The target was a putative pterin-4-alpha-carbinolamine dehydratase from Agromyces, or possibly one domain of it. Its site comprised a helical face, bearing both hydrophobic and acidic side chains, and the neighbouring edge of a β-sheet. All structures and binding effects described here were computed, and none was measured.

The target sequence was: MAGGPAGEQHGRMDRHTLLSREDVATDLEGSGFRHDGERLTAEFRTADFASAVRLLDTVAVEADSMNHHPDVHLGWGRIEFDLLSHDVGGVTARDVALARRIGEIASEQGAAVG

The starting design, an 87-residue minibinder, was: MNISKKDNRRIFHKSFMFAFKNLKDEPEYHMKRESAKEEDGYSINEFTLTEDGKARLIIAIKKDGKKVTADVTLYKNGEVIDKLLIE

Structure prediction before any mutation:
């Protein structure tokens, strides 16, 4: 097990701290996201294109409120979210927080992890 | 500018549906937020919608009292394709 560096432990993570696959595995459980070594990624299936857009617009509002935005791939019945903190070149706590919110939104709208 | 989540969702939904309907026949879209800034009383949000970056969506949101509206412009290859006013 790679040991994490000492950091802030009082319920807040430094926005500059890069997180490995091992660092985020528990926090991502049930969200549909995985750490692929570079970024967080998840794909959701919806009933049709309009449903995929509906998921997108709800996520966009959430991303705006967090001032942190995913890259999105969208097609008929399918939407993929990719998260990366470009200013630090990796996955940070902000990516994990948004990933968990997206997973919750997807679940609430009945989108299947796919 | 303080825009409610409900107004924000309404604006984004109408803007995205407008854009994607105008770009029909694309098999997939690759959407990326390029910028967000406030200018002259507008919250201006720019997205690219295709992998080559040639389709762009500009959403300029204005709040006038309690009324939240948006001027939406869709570009392709640097040319305005269409515009939408969201009231």
């Amino acid at each position: 097990m790679a040991g994490g560096p000492a950091g802030e432990q009082h319920g807040r993570m430094d926005r500059h701290t890069l997180l490995s696959r091992e660092d985020v595995a528990t926090d991502l459980e049930g969200s549909g996201f995985r750490h692929d070594g570079e970024r967080l990624t998840a794909e959701f299936r919806t009933a049709d294109f309009a449903s995929a857009v509906r998921l997108l617009d709800t996520v966009a509002v959430e991303a705006d409120s967090m001032n942190h935005h995913p890259d999105v791939h969208l097609g008929w019945g399918r939407i993929e979210f990719d998260l990366l903190s470009h200013d630090v070149g990796g996955v940070t706590a902000r990516d994990v927080a948004l990933a968990r919110r997206i997973g919750e939104i997807a679940s609430e709208q009945g989108a299947a992890v796919g | 500018m303080n825009i409610s989540k409900k107004d924000n969702r309404r604006i984004f939904h109408k803007s995205f549906m407008f854009a994607f309907k105008n770009l029909k026949d694309e098999p997939e879209y690759h959407m990326k937020r390029e910028s967000a800034k406030e200018e002259d009383g507008y919250s201006i949000n720019e997205f690219t919608l295709t992998e080559d970056g040639k389709a762009r969506l500009i959403i300029a949101i204005k709040k006038d009292g309690k009324k939240v509206t948006a001027d939406v412009t869709l570009y392709k290859n640097g040319e305005v394709i269409d515009k939408l006013l969201i009231e």

The binder's first helix lay along the helical face, from target Phe49 to Val61, while its first strand formed backbone hydrogen bonds with target Val72 and Leu74. Each step made one or two substitutions in the template, meaning the best design up to that point.

The first step, His30Thr, replaced a first-strand histidine that rested against target His73. The prediction was that binding would be severely compromised. The variant could not be placed reliably on the target, so its contacts were unknown, but threonine may have been too short to cover His73.

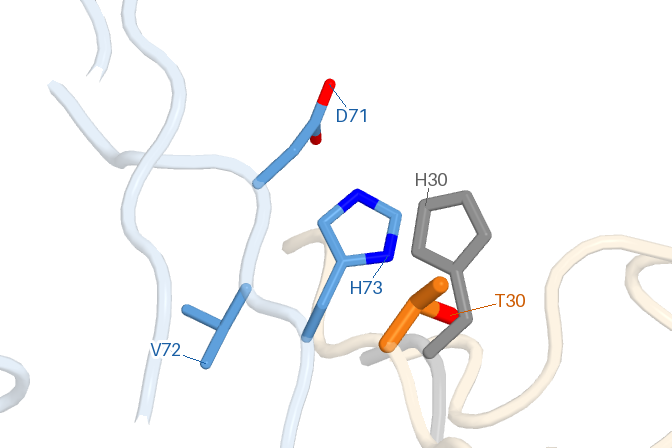
His30Thr beside target Asp71, Val72 and His73, with the old side chain gray, the new one orange and the target's residues blue. Throughout, dashed lines are the polar contacts of just the one model drawn; the text counts only contacts that most of the models share.

The second step combined Phe12Val, at a helix position touching target Ala60 and Val61, with Glu28Lys, at a loop position salt-bridged to target Arg78. The variant's predicted affinity sank far below the template's. No dependable complex emerged, and either the smaller hydrophobic side chain or the positive charge facing Arg78 could have been responsible.

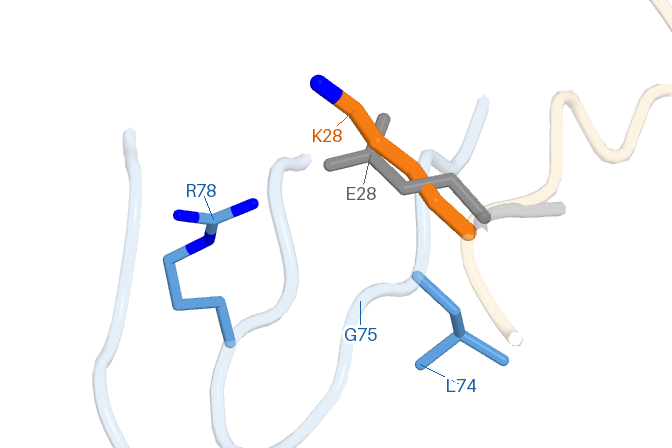
Glu28Lys with target Leu74, Gly75 and Arg78.

Phe16Glu exchanged a helix ring that lay against target Leu56, Asp57 and Ala60. Put simply, the binder was expected to stick far less tightly. Its placement was uncertain, but a carboxylate would plausibly be costly to bury beside a leucine and an aspartate.

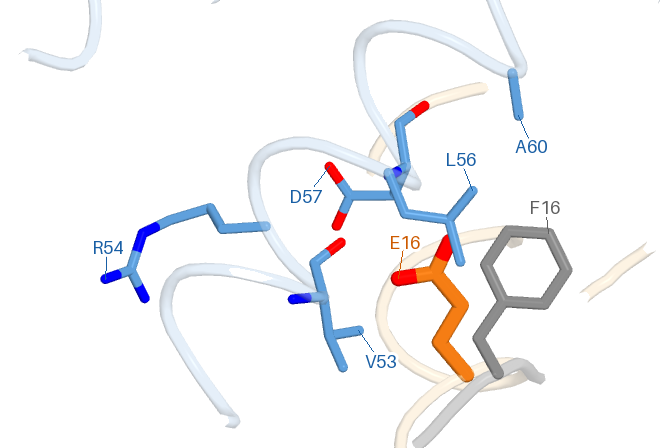
Phe16Glu, laid onto the earlier design's pose, with target Leu56, Asp57 and Ala60.

Lys5Met altered a residue early in the helix that touched target Val61. With this substitution applied, predicted binding was reduced. The variant had no well-defined position on the target, leaving no contacts to explain the loss.

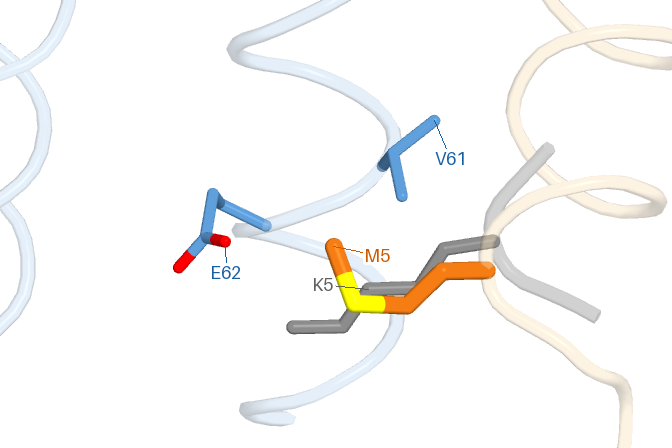
Lys5Met with target Val61 and Glu62.

Ser43Arg changed a second-strand serine that had no persistent contact with the target. Following it, the target was predicted to be bound far better, and the variant became the template. The arginine made no steady contact either, so direct interactions did not explain the gain. A long cationic side chain near target Asp64 may have supplied electrostatic attraction.

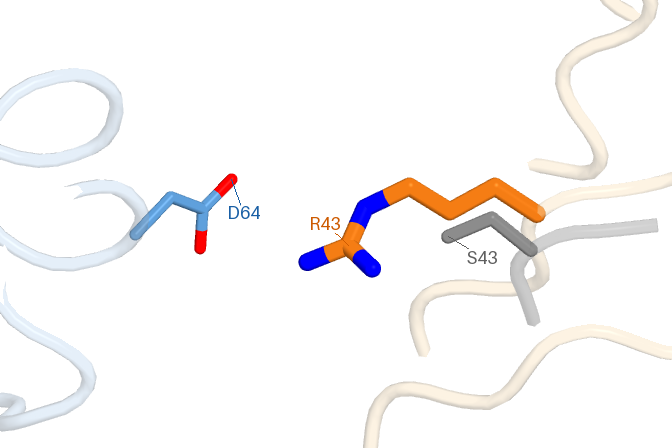
Ser43Arg with target Asp64.

Met31Val fell in the first strand, where methionine touched target Leu56 and paired through its backbone with target Val72. The calculations indicated that binding would be improved, and the substitution was carried forward. Valine kept both interactions, while binder His30 gained a hydrogen bond to target His73 and binder Phe16 lost touch with target Ala60. Because β-branched residues favor strands, valine may have steadied the paired edge.

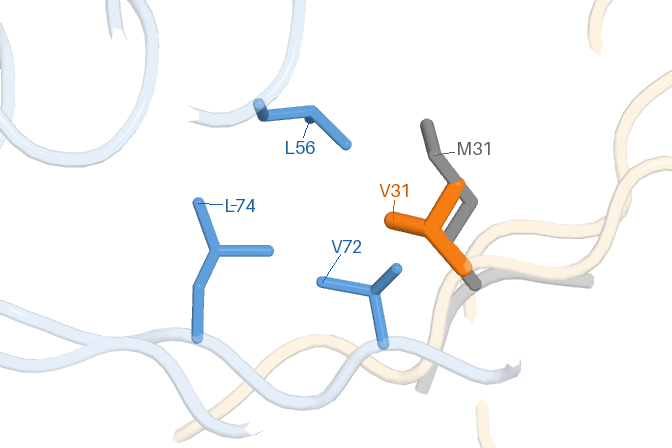
Met31Val with target Leu56, Val72 and Leu74.

Phe16Leu replaced the ring that now contacted target Leu56 and Asp57. Predicted affinity stayed level with that of the template, which was retained. Leucine touched only Leu56, and binder Phe12 shifted from target Val61 to Leu56 and Asp57. That shift perhaps offset the contacts with Leu56 lost by binder Phe20 and Val31.

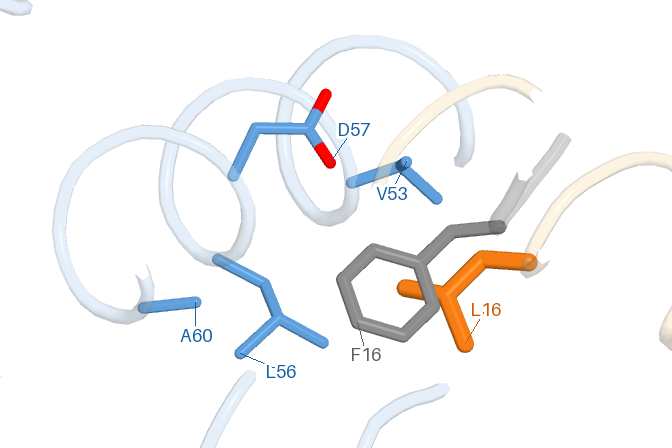
Phe16Leu with target Val53, Leu56, Asp57 and Ala60.

The next step joined Asn8Ile to Tyr29Glu. The asparagine had touched target Val61 and hydrogen-bonded to Asp64, while the tyrosine had leaned on target Phe49 and paired with the Leu74 backbone. Together, the substitutions made the modelled binder hold far less tightly. No reliable arrangement was found. Placing a charge beside Phe49 was a plausible cause, although the two effects were not separated.

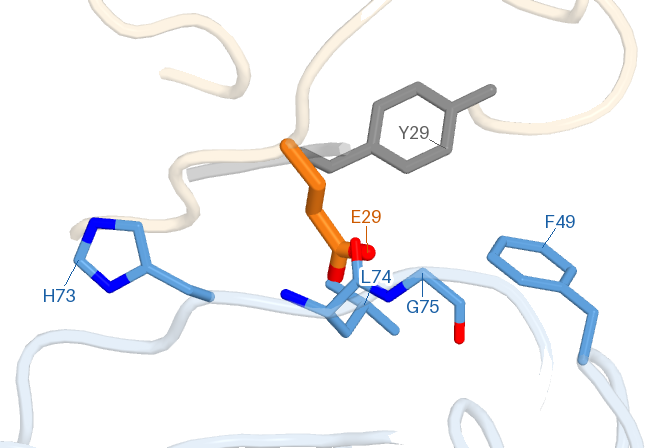
Tyr29Glu, laid onto the earlier design's pose, with target Phe49, His73 and Leu74.

Phe20Tyr and Tyr29Ile changed the two binder rings adjoining target Phe49, the first of which also reached target Val53, Leu56 and Leu74. With both applied, computed binding was greatly reduced. Tyr20 kept only Phe49, whereas Ile29 preserved its backbone pairing but rested on Leu74 instead of Phe49. Binder Lys5 and Asn8 also lost interactions, suggesting that disturbing this hydrophobic cluster had displaced the helix.

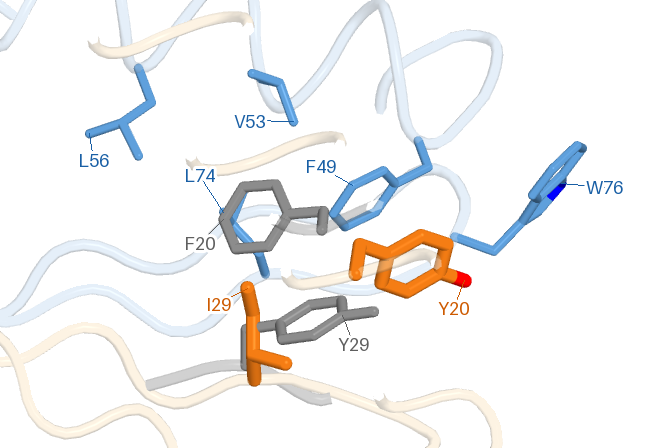
Phe20Tyr and Tyr29Ile with target Phe49, Val53, Leu56 and Leu74.

Lys5Asn removed a lysine that, in this template, touched target Val61 and formed a salt bridge with target Glu62. The target was predicted to be bound about as well as before, and the template stood. Asparagine kept the Val61 contact, and binder Phe12 and His13 gained contacts along the target helix, although binder Asn8 lost its hydrogen bond. The salt bridge therefore appeared dispensable.

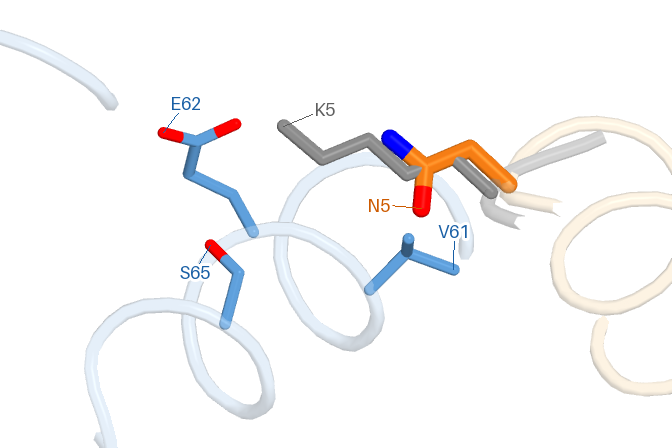
Lys5Asn with target Val61, Glu62 and Ser65.

Arg9Pro and Phe20Ala were made together, the arginine having lain against target Thr58 and Val61, and the phenylalanine within the hydrophobic cluster. Binding, by prediction, would be badly compromised. The complex could not be modelled with confidence. Proline could have distorted the helix and alanine could have left a cavity, but neither was tested alone.

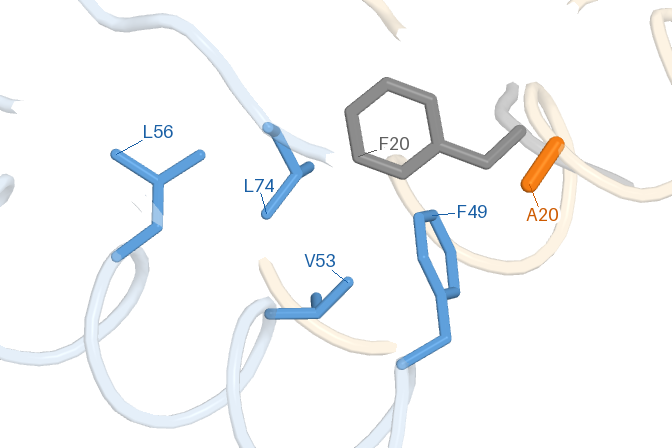
Phe20Ala with target Phe49, Val53, Leu56 and Leu74.

Arg43Lys exchanged an arginine that only grazed target Asp64. The variant's computed affinity remained level with the template's, and arginine was kept. Lysine formed a salt bridge with Asp64 while binder Arg33 lost its own, so one cation apparently stood in for another.

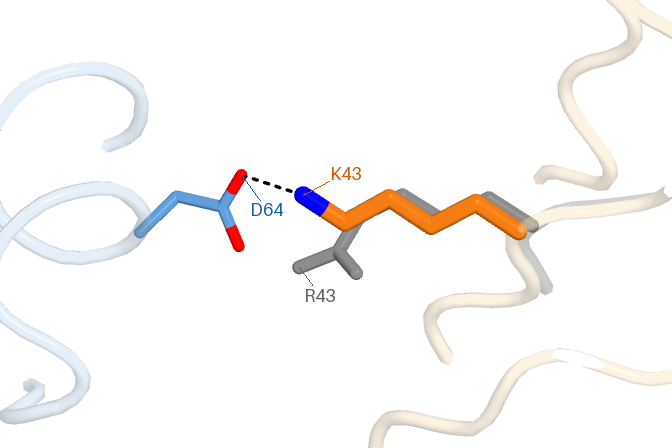
Arg43Lys with target Asp64.

Phe16Trp enlarged the ring facing target Leu56 and Asp57. The binder was expected to stick much as before, and the template was unchanged. Tryptophan retained Leu56, and new hydrogen bonds from binder Arg9 to target Thr58 and binder Glu51 to target His73 accompanied losses elsewhere. The position seemed to accept hydrophobic side chains of quite different sizes.

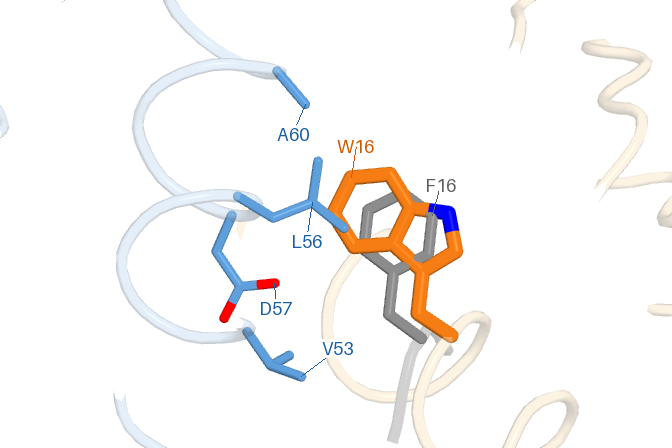
Phe16Trp with target Val53, Leu56, Asp57 and Ala60.

Phe20Tyr, now alone, added a hydroxyl to the ring seated among target Phe49, Val53, Leu56 and Leu74. With it applied, predicted binding was sharply reduced. Tyrosine again touched only Phe49, probably because the snug, nonpolar pocket could neither fit the hydroxyl nor satisfy its hydrogen bonding. This substitution could thus have accounted for the earlier loss alongside Tyr29Ile.

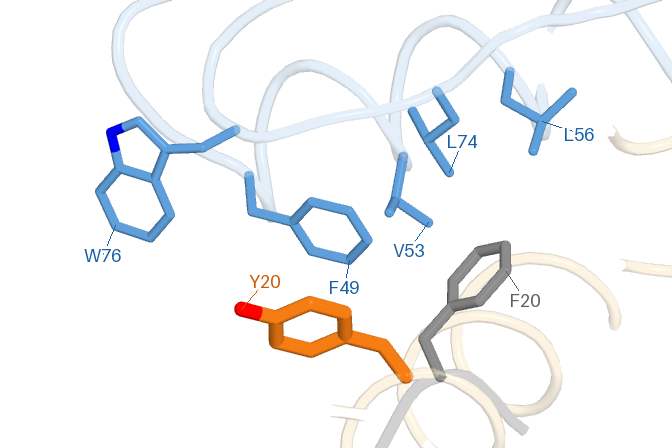
Phe20Tyr with target Phe49, Val53, Leu56, Leu74 and Trp76.

Phe16Asn put a small amide in place of the ring against target Leu56 and Asp57. Following this substitution, the target was expected to be bound far worse than by the template. Asparagine hydrogen-bonded to Asp57, but neither it nor binder Phe20 touched Leu56. Read with the glutamate, leucine and tryptophan variants, this implied that a polar interaction could not replace hydrophobic cover of Leu56.

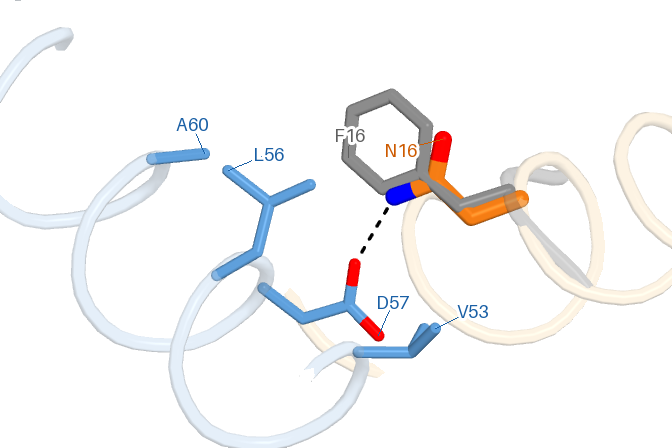
Phe16Asn with target Val53, Leu56, Asp57 and Ala60.

His30Lys replaced the histidine that both touched and hydrogen-bonded to target His73. The prediction was that binding would be essentially untouched, and histidine stayed. Lysine lay against His73 without the hydrogen bond. Given the threonine result on the starting design, reach may have mattered more here than that bond.

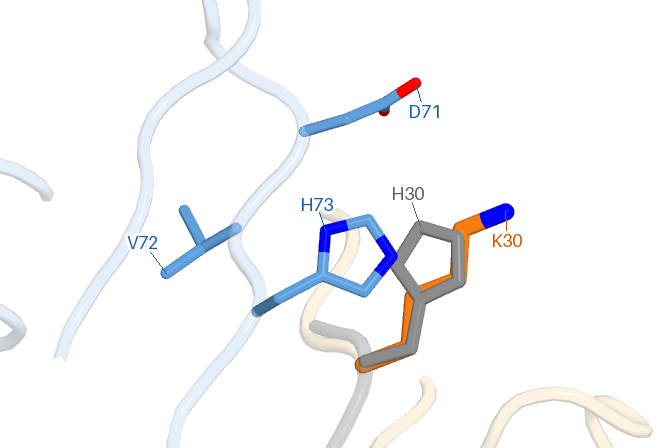
His30Lys with target Asp71, Val72 and His73.

His30Lys, opposite target His73, was then paired with His13Glu, at a helix position that touched and hydrogen-bonded to target Asp57. Predicted affinity fell far below the template's. Lys30 still met His73, but Glu13 scarcely reached Asp57, and binder Phe16 lost that contact. Since His30Lys alone had been neutral, His13Glu was the likely cause, presumably through repulsion between carboxylates.

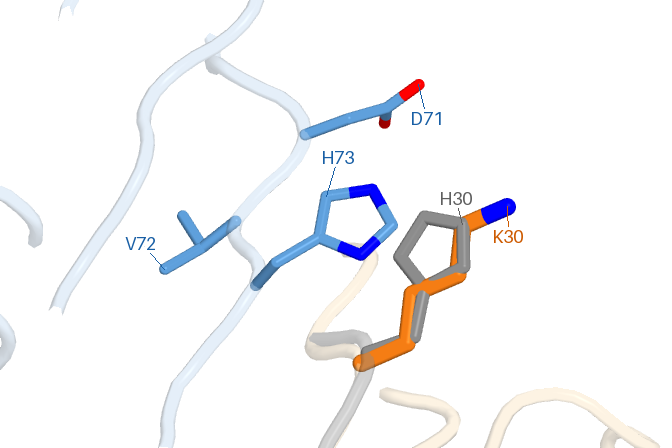
His30Lys, from the paired substitutions, with target Asp71, Val72 and His73.

Lys5Met was repeated on the current template, where lysine contacted target Val61 and was salt-bridged to target Glu62. It made the modelled binder stick less tightly. Methionine touched both residues but could not pair with the charge. As asparagine had been tolerated without a salt bridge, the likelier difficulty was a nonpolar side chain beside Glu62.

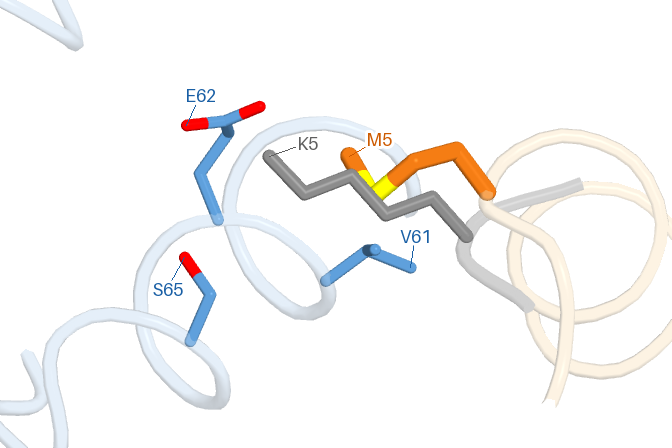
Lys5Met with target Val61, Glu62 and Ser65.

Asn8Leu and Asn45Phe replaced two asparagines. The first touched target Val61 and hydrogen-bonded to target Asp64, and the second, on the second strand, only brushed Asp64. With both applied, predicted binding was enhanced, and the variant became the template. Leu8 rested on Val61 and Phe45 against Asp64, while binder Phe12 gained target Asp57 and binder His13 gained target Arg54. Broader packing may have outweighed the loss of both the hydrogen bond and binder Arg33's salt bridge to Asp64, though neither substitution could be credited alone.

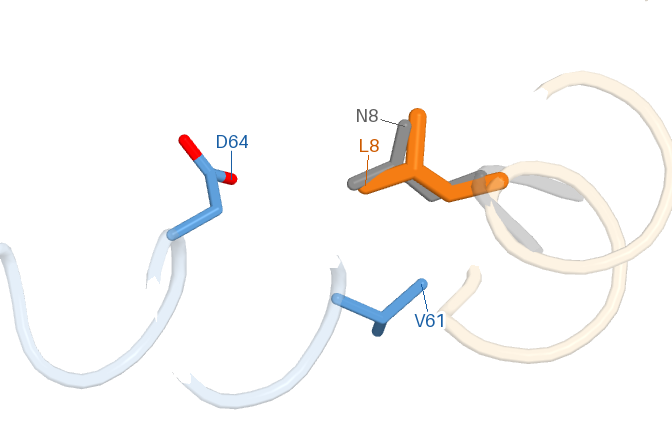
Asn8Leu with target Val61 and Asp64.

The best design of the series carried Ser43Arg, Met31Val, Asn8Leu and Asn45Phe. It was predicted to bind far better than the starting design, and its interface was modelled with confidence.

Its sequence was: MNISKKDLRRIFHKSFMFAFKNLKDEPEYHVKRESAKEEDGYRIFEFTLTEDGKARLIIAIKKDGKKVTADVTLYKNGEVIDKLLIE

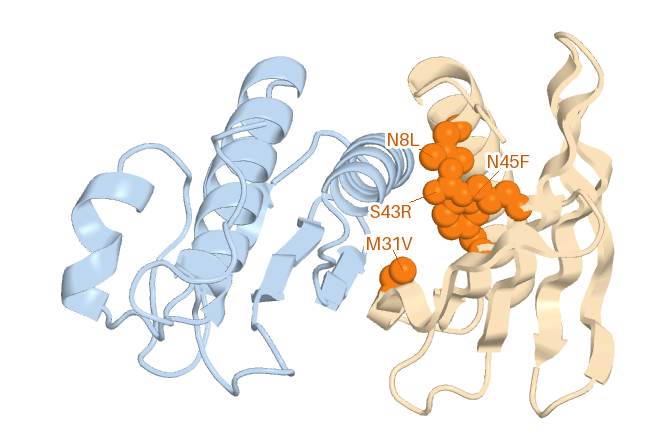
The whole final complex, with the target pale blue, the binder pale orange and the side chains that differ from the start as orange spheres.

Overall, the predictions favored a binder that laid a hydrophobic helix face across target Phe49, Val53, Leu56, Ala60 and Val61. Binder position 20 was best served by phenylalanine, whereas position 16 accepted phenylalanine, leucine or tryptophan. Binder Leu8 and Phe12 extended this face, His13 supplied a hydrogen bond to target Asp57, and position 5 suited a polar residue.

Along the sheet edge, they favored backbone pairing with target Val72 and Leu74, with valine at binder position 31 and histidine or lysine at 30. Binder Tyr29 covered target Phe49 and binder Glu28 paired with target Arg78, although neither was varied alone. Near target Asp64, arginine or lysine was preferred at binder position 43; in the best design Arg43 formed a salt bridge there, with Phe45 alongside. The predictions argued against tyrosine at binder position 20, polar or acidic residues at 16, threonine at 30, methionine at 5 and, most probably, an acid at 13 facing target Asp57.